Designing a nanobody against antibiotic biosynthesis monooxygenase from Zongyanglinia marina

Target sequence: MFPAHIVHVTLTPDPAQLATFHTAMEGVRASLPQVSGCEGVRVLRTEGPTPHYILVEDWQSQIQHQAHLDALIASGEWTKLESMLSQPPQSWVLSKV

Starting nanobody, numbered sequentially along the chain: EVQLVESGGGLVQAGGSLRLFCAASGFTVSGKHMAWLRQAPGKRREWVALINKDDGTFYADSVKDRFTISRDNAKNTVSLQMNSLKPEDTAIYFCARIRSISDRLWGQGTQVTVSS

Computed backbone of the complex, before any changes:
Amino acid sequence: MFPAHIVHVTLTPDPAQLATFHTAMEGVRASLPQVSGCEGVRVLRTEGPTPHYILVEDWQSQIQHQAHLDALIASGEWTKLESMLSQPPQSWVLSKV
Amino acid sequence: EVQLVESGGGLVQAGGSLRLFCAASGFTVSGKHMAWLRQAPGKRREWVALINKDDGTFYADSVKDRFTISRDNAKNTVSLQMNSLKPEDTAIYFCARIRSISDRLWGQGTQVTVSS
């Protein structure tokens, strides 16, 4: 089954928070595929001393993806993650070519 | 039209208190994720407090136990009580409705200045 909703996220951690942020991203890599409607995630980072992270998330639907975001916001997990960033997070909804 | 308008900012001495208000129009604050953020000169906008759709509250470590976020559904407002203010709290404070990573509605901000 092809994912109907593909999301690209870029997250740039504050260098002072890098180790904590990396651990959080390892957790996301492990847990996100278990979320209802998620079909997979690739968690990548740029090489070098000041990396940023790229997540490519495959979802069955926009509604399921939004439910996941709502839960992250409601639990306070998103706020904690965002507080570790040195730049605003970026995201796009993607289509296959 | 959907808007958020912040008020209550001003000049206060260190150790003092202020209460900020955020008035919503065009939507109801009930059942929404609402937040306060702040931006000091030359710094990025940072999270301060969140009140989630179920009235759970979360705070940045730097303001925990000093600031309190609350919602008044009858007045359609969100407020931030700020106690034990420090010069480091000097910033423009923004109210926001949060729906996704990039789907956010912002107010114009209100200046808080804490003098030592």
């Amino acid at each position: 089954m092809f994912p109907a909703h593909i999301v690209h996220v870029t997250l740039t951690p504050d260098p002072a928070q890098l180790a904590t942020f990396h651990t959080a991203m390892e957790g996301v890599r492990a847990s996100l595929p278990q979320v209802s409607g998620c079909e997979g995630v690739r968690v990548l980072r740029t090489e070098g001393p000041t990396p940023h992270y790229i997540l490519v998330e495959d979802w069955q639907s926009q509604i399921q993806h939004q439910a996941h975001l709502d839960a992250l916001i409601a639990s306070g997990e998103w706020t904690k993650l965002e507080s570790m960033l040195s730049q605003p997070p970026q995201s796009w909804v993607l289509s296959k070519v | 039209e959907v808007q958020l308008v912040e008020s209550g900012g001003g000049l206060v001495q260190a150790g003092g208190s202020l209460r900020l208000f955020c008035a919503a129009s065009g939507f109801t604050v009930s059942g929404k994720h609402m937040a306060w953020l702040r931006q000091a000169p030359g710094k990025r906008r940072e999270w301060v407090a969140l009140i989630n759709k179920d009235d759970g509250t979360f705070y940045a470590d730097s303001v925990k136990d000093r600031f309190t976020i609350s919602r008044d559904n009858a007045k359609n407002t969100v407020s931030l009580q700020m106690n034990s203010l420090k010069p480091e709290d000097t910033a423009i404070y923004f109210c926001a409705r949060i729906r996704s990573i990039s789907d956010r509605l912002w107010g114009q901000g209100t200046q808080v200045t804490v003098s030592s």

All structures and binding effects here come from computation rather than measurement.

1. How would we characterise the effect of the nanobody substitutions Asn52→His/Ile98→Val on binding? Result: Unfavourable, with a large predicted loss. In the starting design, Asn52 in CDR2 packs against target Ala74 and hydrogen-bonds to its backbone, while Ile98 in CDR3 rests on target Ile73. The variant has no reliable pose. A ring may misplace the hydrogen bond, and the shorter valine may fall short of Ile73, but this step cannot separate the two. The starting design remains the current lead.

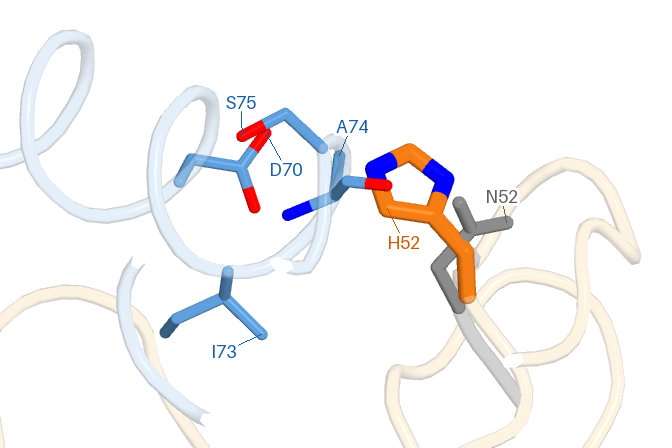
Asn52→His, laid onto the earlier pose near target Asp70, Ile73 and Ala74, with the old side chain gray, the new one orange and target residues blue. In every panel, a dashed line is a polar contact in that particular model; the discussion ignores those that don't recur across predictions.

2. Can we order Ser100→Arg without worrying about losing binding? Result: No, binding is predicted to drop. Ser100 in CDR3 only grazes target Gln66, Leu69 and Ile73, and with arginine the complex cannot be modelled with confidence. A long, charged side chain plausibly fits badly beside the two hydrophobic residues. Serine stays.

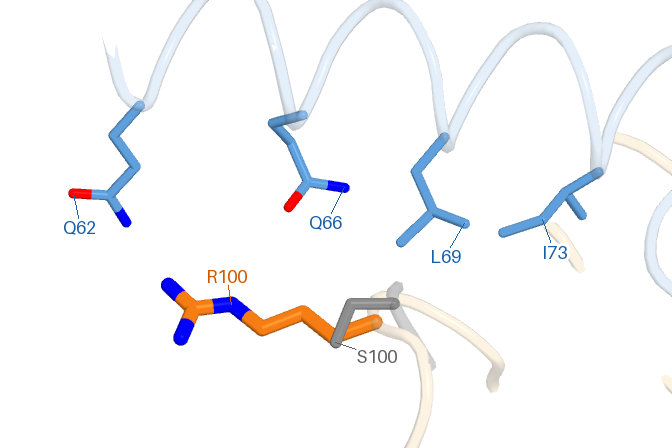
Ser100→Arg near target Gln66, Leu69 and Ile73.

3. Does Leu50→Asp/Phe58→Ala tend to improve or spoil binding? Result: It spoils predicted binding badly. Both positions lie in CDR2, where Leu50 brushes target Ile73, Gly76 and Thr79, and Phe58 lies against target Ser75 and Gly76. No dependable pose emerges for the variant. Aspartate may bury a charge without a partner, and alanine removes the packing ring; either could be responsible. The pair is dropped.

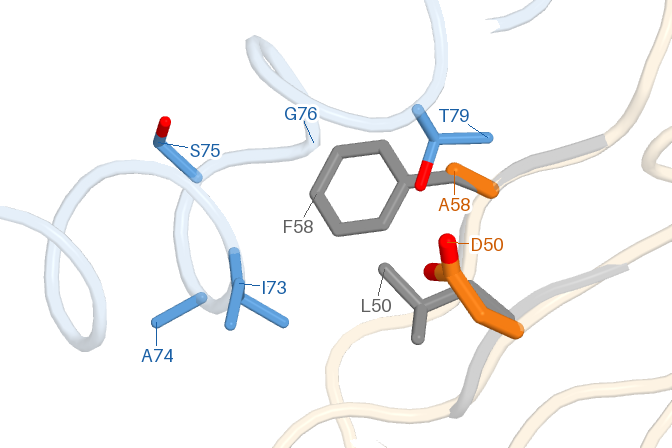
Leu50→Asp/Phe58→Ala, laid onto the earlier pose near target Ile73, Ser75, Gly76 and Thr79.

4. Imagine a nanobody that differs from the current lead only by Ile98→Arg/Ser100→Trp. How would its affinity compare? Result: Its predicted affinity is much lower. Ile98 normally sits against target Ile73, with Ser100 just reaching Gln66, Leu69 and Ile73. The variant's placement is uncertain, so we can only infer that a charge at 98, a bulky ring at 100, or both disrupt this largely hydrophobic patch. Neither is kept.

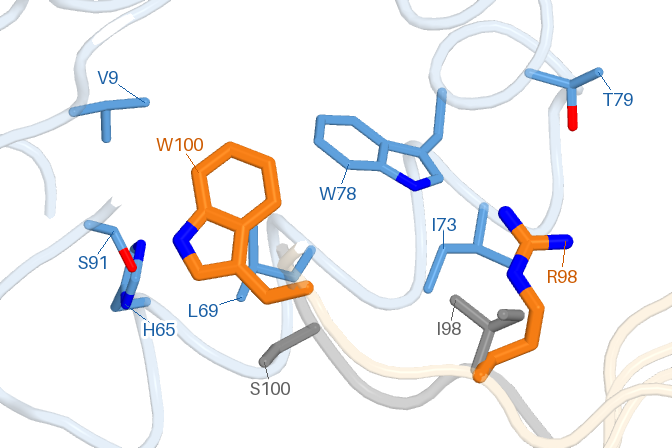
Ile98→Arg/Ser100→Trp near target Leu69, Ile73 and Trp78.

5. Does Phe58→His/Arg104→Tyr reduce affinity for the target? Result: No, predicted affinity rises greatly. His58 preserves the packing on target Ser75 and Gly76 and adds hydrogen bonds to the backbone of Ala74 and Ser75, which phenylalanine's ring cannot make. In CDR3, position 104 trades a salt bridge with target Glu82 for a hydrogen bond to Trp78. The gain comes even though the binder's Ile101 loses its packing on target Leu69, Pro89 and Ser91. We cannot divide the credit between the substitutions, and both enter the new current lead.

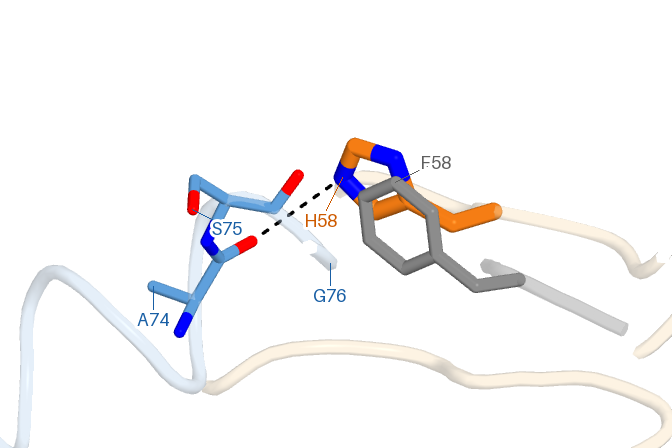
Phe58→His beside target Ala74, Ser75 and Gly76.

6. What effect does Tyr104→Phe have on binding? Result: A strongly unfavourable one in the prediction. Tyr104 hydrogen-bonds to target Trp78, and phenylalanine offers the same ring without the hydroxyl. With that one group gone, the nanobody has no convincing placement. This suggests that the polar tip matters and that an aromatic ring alone is insufficient. Tyrosine stays.

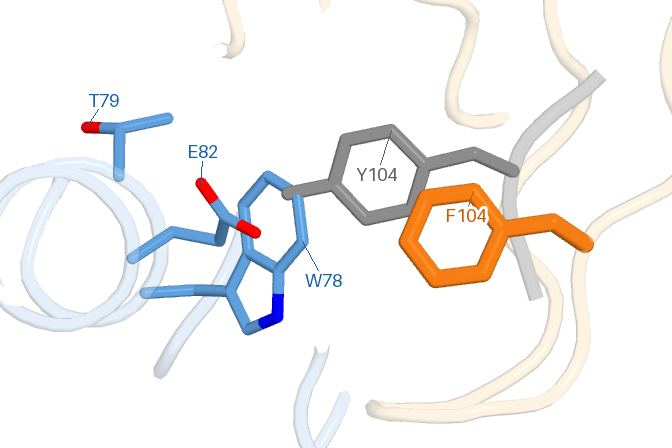
Tyr104→Phe near target Trp78, Thr79 and Glu82.

7. Could we order Ile98→Tyr/Ile101→His without risking binding? Result: No, binding is expected to fall sharply. These CDR3 isoleucines supply hydrophobic contacts, Ile98 with target Ile73 and Ile101 with target Val9 and Trp78. The variant yields no trustworthy pose. Flat rings bearing polar groups may fit these surfaces less well than branched aliphatic chains, though the pair does not tell us which position objects. The current lead is unchanged.

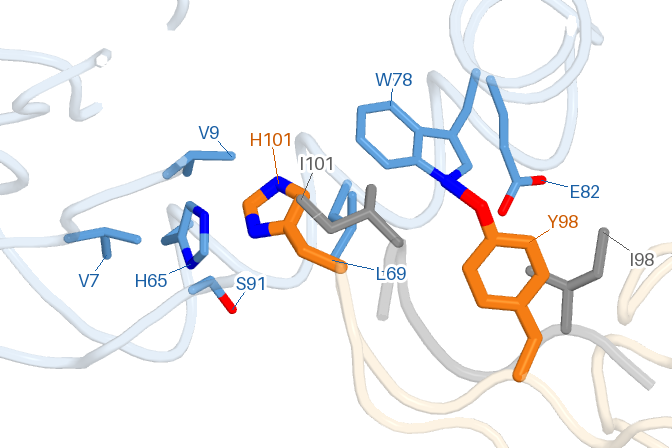
Ile98→Tyr/Ile101→His near target Val9, Leu69 and Trp78.

8. Does Ile98→Tyr on its own tend to improve or spoil binding? Result: It spoils it severely in the model. Replacing the isoleucine that meets target Ile73 is enough to leave the pose unresolved, perhaps because tyrosine is too large for the space. This substitution could therefore account for step 7 by itself, leaving the effect of His101 unknown. Ile98 is retained.

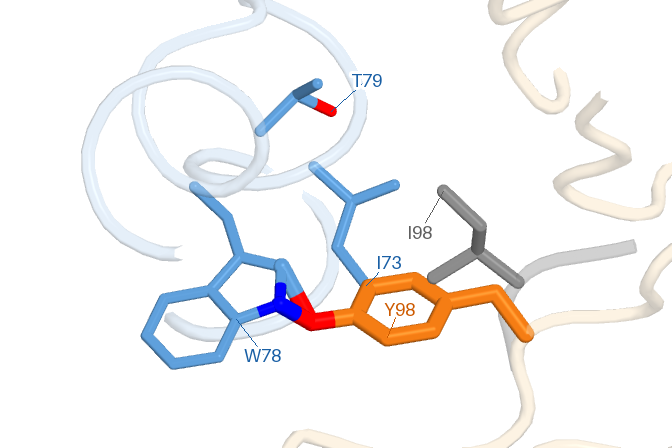
Ile98→Tyr near target Ile73, Trp78 and Thr79.

9. Suppose the current lead changes only by Asn52→Tyr/Tyr104→Pro. How would its affinity compare? Result: It is predicted to be far lower. Two hydrogen-bonding side chains are replaced at once: Asn52, which binds the backbone of target Ala74, and Tyr104, which binds target Trp78. No reliable complex emerges. Tyrosine may be too long for the first role, while proline cannot fill the second and also constrains the loop. Neither goes forward.

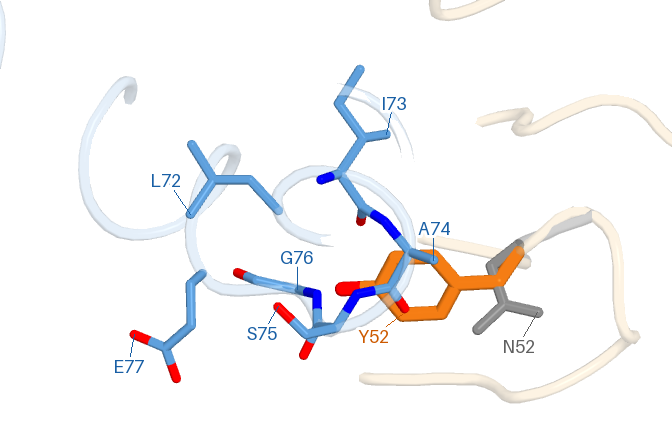
Asn52→Tyr, laid onto the earlier pose near target Ile73, Ala74 and Ser75.

10. Does His33→Trp reduce affinity for the target? Result: Yes, computed affinity decreases steeply. His33 in CDR1 hydrogen-bonds to target Asp70 and nestles against Ile73 and Ala74. With tryptophan, the binding arrangement becomes uncertain. Tryptophan can also donate a hydrogen bond, so the likelier problem is the size and shape of its double ring against this helix. Histidine stays.

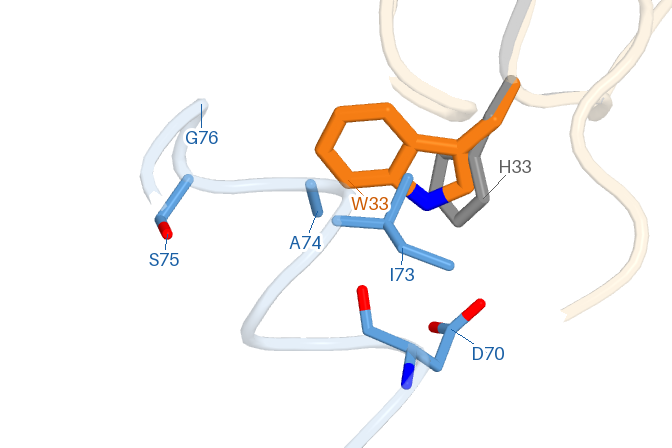
His33→Trp, laid onto the earlier pose near target Asp70, Ile73 and Ala74.

11. How should we describe the effect of His33→Phe/Ser102→Thr on binding? Result: Unfavourable, by a wide predicted margin. Phenylalanine cannot reproduce the hydrogen bond from His33 to target Asp70, and threonine adds a methyl group where Ser102 in CDR3 skims target Pro89 and Ser91. The variant cannot be placed with confidence. Step 10 makes position 33 a reasonable suspect, but threonine is not cleared. Both are discarded.

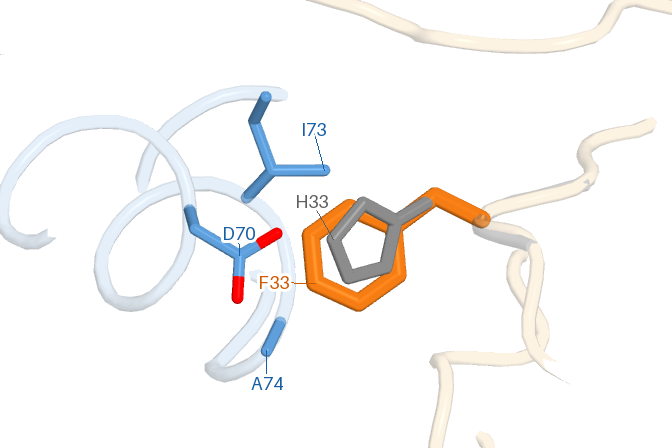
His33→Phe, laid onto the earlier pose near target Asp70, Ile73 and Ala74.

12. Can we order His58→Tyr/Ile101→Leu and expect to preserve binding? Result: Yes, predicted binding holds about steady. The nanobody, however, adopts a different pose. Position 58 leaves target Ala74, Ser75 and Gly76 to pack against Gln62 and Gln66, while position 101 leaves target Val9 and Trp78 for His68, Ala71 and Leu72. A similar outcome in another pose does not show that these residues are interchangeable in the original one. The current lead stands.

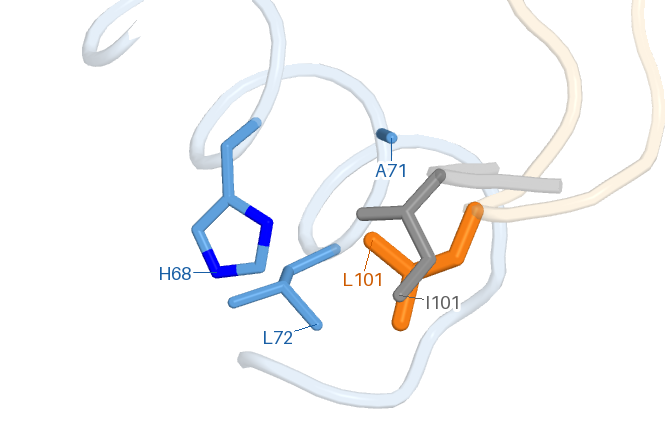
Ile101→Leu near target His68, Ala71 and Leu72, with the old binder laid onto the new pose.

13. Is His58→Ser likely to improve or spoil binding? Result: It is predicted to spoil it. His58 hydrogen-bonds to the backbone of target Ala74 and Ser75 and covers Ser75 and Gly76, whereas Ser58 makes only a glancing contact with Gly76. Serine is polar too, but apparently lacks the reach and surface to do either job. Histidine is kept.

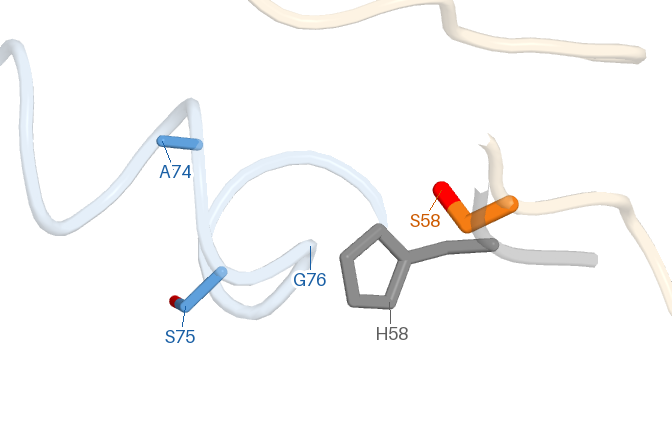
His58→Ser beside target Ala74, Ser75 and Gly76.

14. Picture the current lead with only Arg99→Leu changed. How would its affinity compare? Result: Predicted affinity is roughly unchanged. In the current lead, Arg99 in CDR3 has just fleeting contact with target Gln66 and Ile73, and Leu99 makes no consistent contact at all. The side chain and its charge seem to contribute little. With nothing gained, arginine remains.

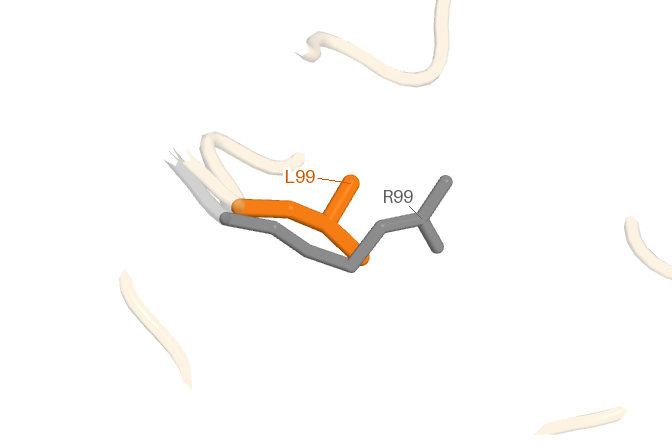
Arg99→Leu, with no target residue close enough to be drawn.

15. Does Leu50→Phe/Asn52→Arg reduce affinity for the target? Result: Yes, modelled affinity decreases greatly. Leu50 lightly contacts target Ile73, Ala74, Gly76 and Thr79, while Asn52 packs on Ala74 and hydrogen-bonds to its backbone. The variant has no well-defined pose. Both replacements are larger and could crowd CDR2 against the target, though we cannot blame either individually. The current lead keeps its original pair.

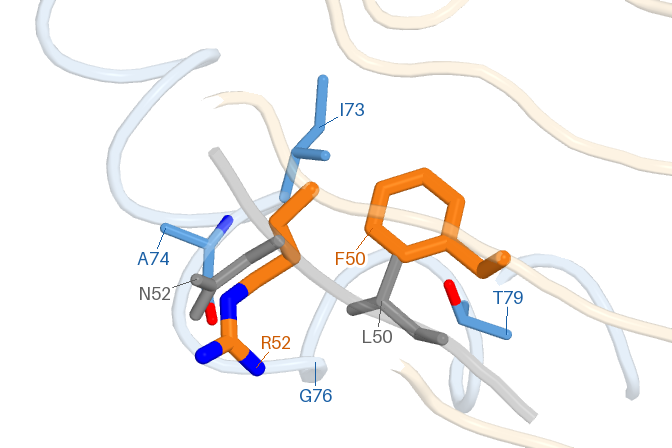
Leu50→Phe/Asn52→Arg near target Ile73, Ala74, Gly76 and Thr79.

16. What does Ser100→Gly do to binding? Result: The effect is favourable, and predicted binding improves. Like serine, glycine only grazes target Leu69 and Ile73. The visible change is next door, where the binder's Ile101 regains its packing on target Ser91. Losing the side chain may give CDR3 room or flexibility to settle, which would also fit the losses with bulky residues here in steps 2 and 4. Gly100 joins His58 and Tyr104 in the new current lead.

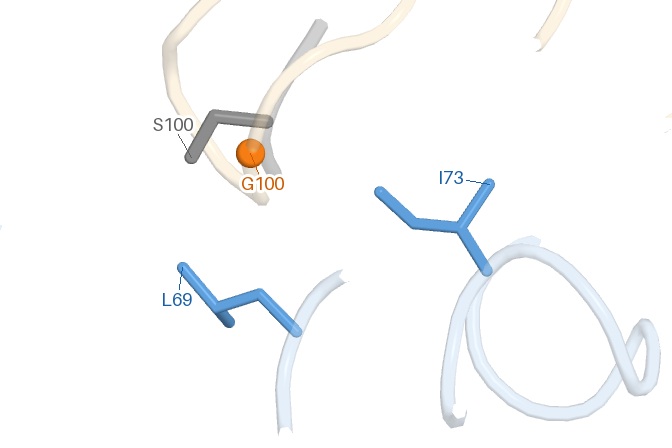
Ser100→Gly beside target Leu69 and Ile73.

17. Can we order Lys32→Glu without worrying about losing binding? Result: Yes, binding is expected to hold steady. Neither lysine nor glutamate at this CDR1 position keeps any lasting contact with the target, which probably explains why even a charge reversal makes little difference. The substitution brings no advantage and is not carried forward.

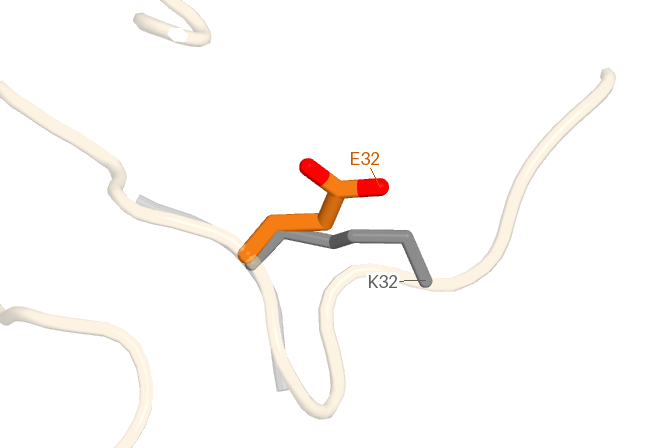
Lys32→Glu, with no target residue near enough to be drawn.

18. Would Arg99→Pro/Tyr104→Leu tend to improve or spoil binding? Result: It spoils predicted binding considerably. In the current lead, the backbone of Arg99 hydrogen-bonds to target Gln66, and Tyr104 bonds to target Trp78. No credible pose is found for the variant. Proline could distort the backbone even where the side chain matters little, and leucine, like phenylalanine in step 6, has no hydroxyl. Either might suffice, and neither is adopted.

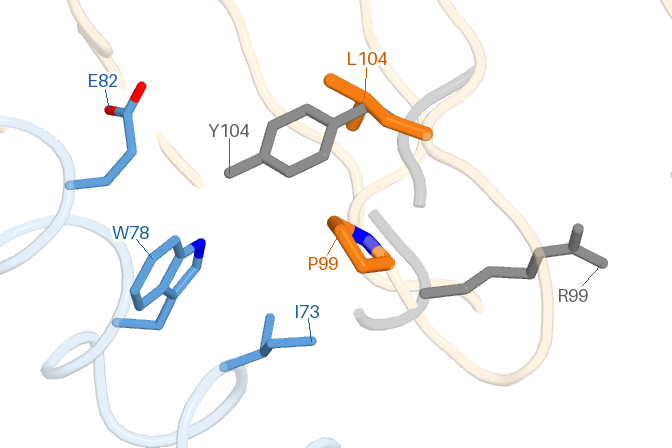
Arg99→Pro/Tyr104→Leu, laid onto the earlier pose near target Ile73, Trp78 and Glu82.

19. Imagine a version that differs from the current lead only by His33→Arg/Ile98→Trp. How would its affinity compare? Result: Its computed affinity is much lower. His33 now packs against target Ile73 and Ala74, with Ile98 also on Ile73, and the variant loses any dependable pose. Both substitutions add bulk around the same target residue, so crowding is a plausible cause, consistent with steps 8 and 10. The current lead is retained.

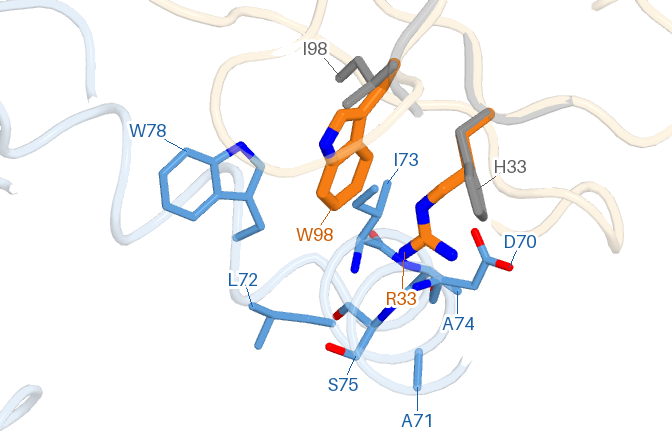
His33→Arg/Ile98→Trp, laid onto the earlier pose near target Asp70, Ile73, Ala74 and Trp78.

The best design overall comes from step 16 and carries Phe58→His/Ser100→Gly/Arg104→Tyr. It is predicted to bind far better than the starting nanobody, with moderate confidence in the modelled interface.

Final sequence: EVQLVESGGGLVQAGGSLRLFCAASGFTVSGKHMAWLRQAPGKRREWVALINKDDGTHYADSVKDRFTISRDNAKNTVSLQMNSLKPEDTAIYFCARIRGISDYLWGQGTQVTVSS

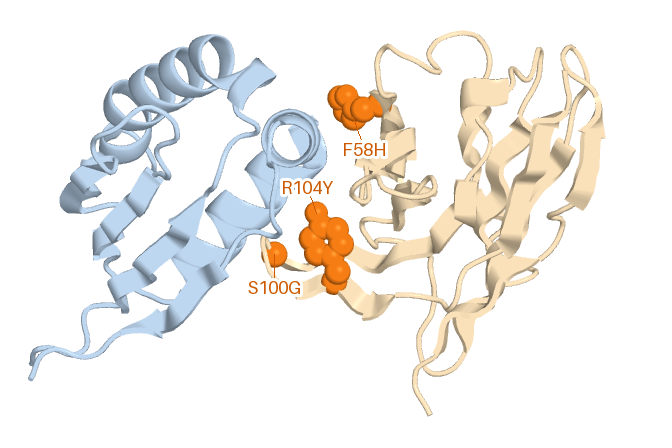
The whole final complex, with the target pale blue, the nanobody pale orange and the side chains that differ from the start as orange spheres.

What, then, does this target want from a binder? The predictions favor a close fit around target Ile73 to Gly76. The binder's His33, Leu50 and Ile98 gather on Ile73, while Asn52 and His58 supply polar side chains that reach the target backbone at Ala74 and, for His58, Ser75. In CDR3, the predictions favor glycine at 100 and a hydroxyl-bearing tyrosine at 104 to bond with target Trp78. Hydrophobic Ile101 packs against target Val9, Trp78 and Ser91, and Ser102 bonds to the backbone of target Pro89. In the framework, Arg44 forms a salt bridge with target Asp14 and Trp47 rests on target Thr79 and Ser83, although neither is varied here.

The predictions argue against bulkier residues at binder positions 33, 98 and 100, against shrinking His58 to serine, and against removing the hydroxyl at 104. Leu50, Asn52, Ile101 and Ser102 are changed only in pairs, so their individual needs are less certain. Positions 32 and 99 tolerate glutamate and leucine respectively, with no predicted gain.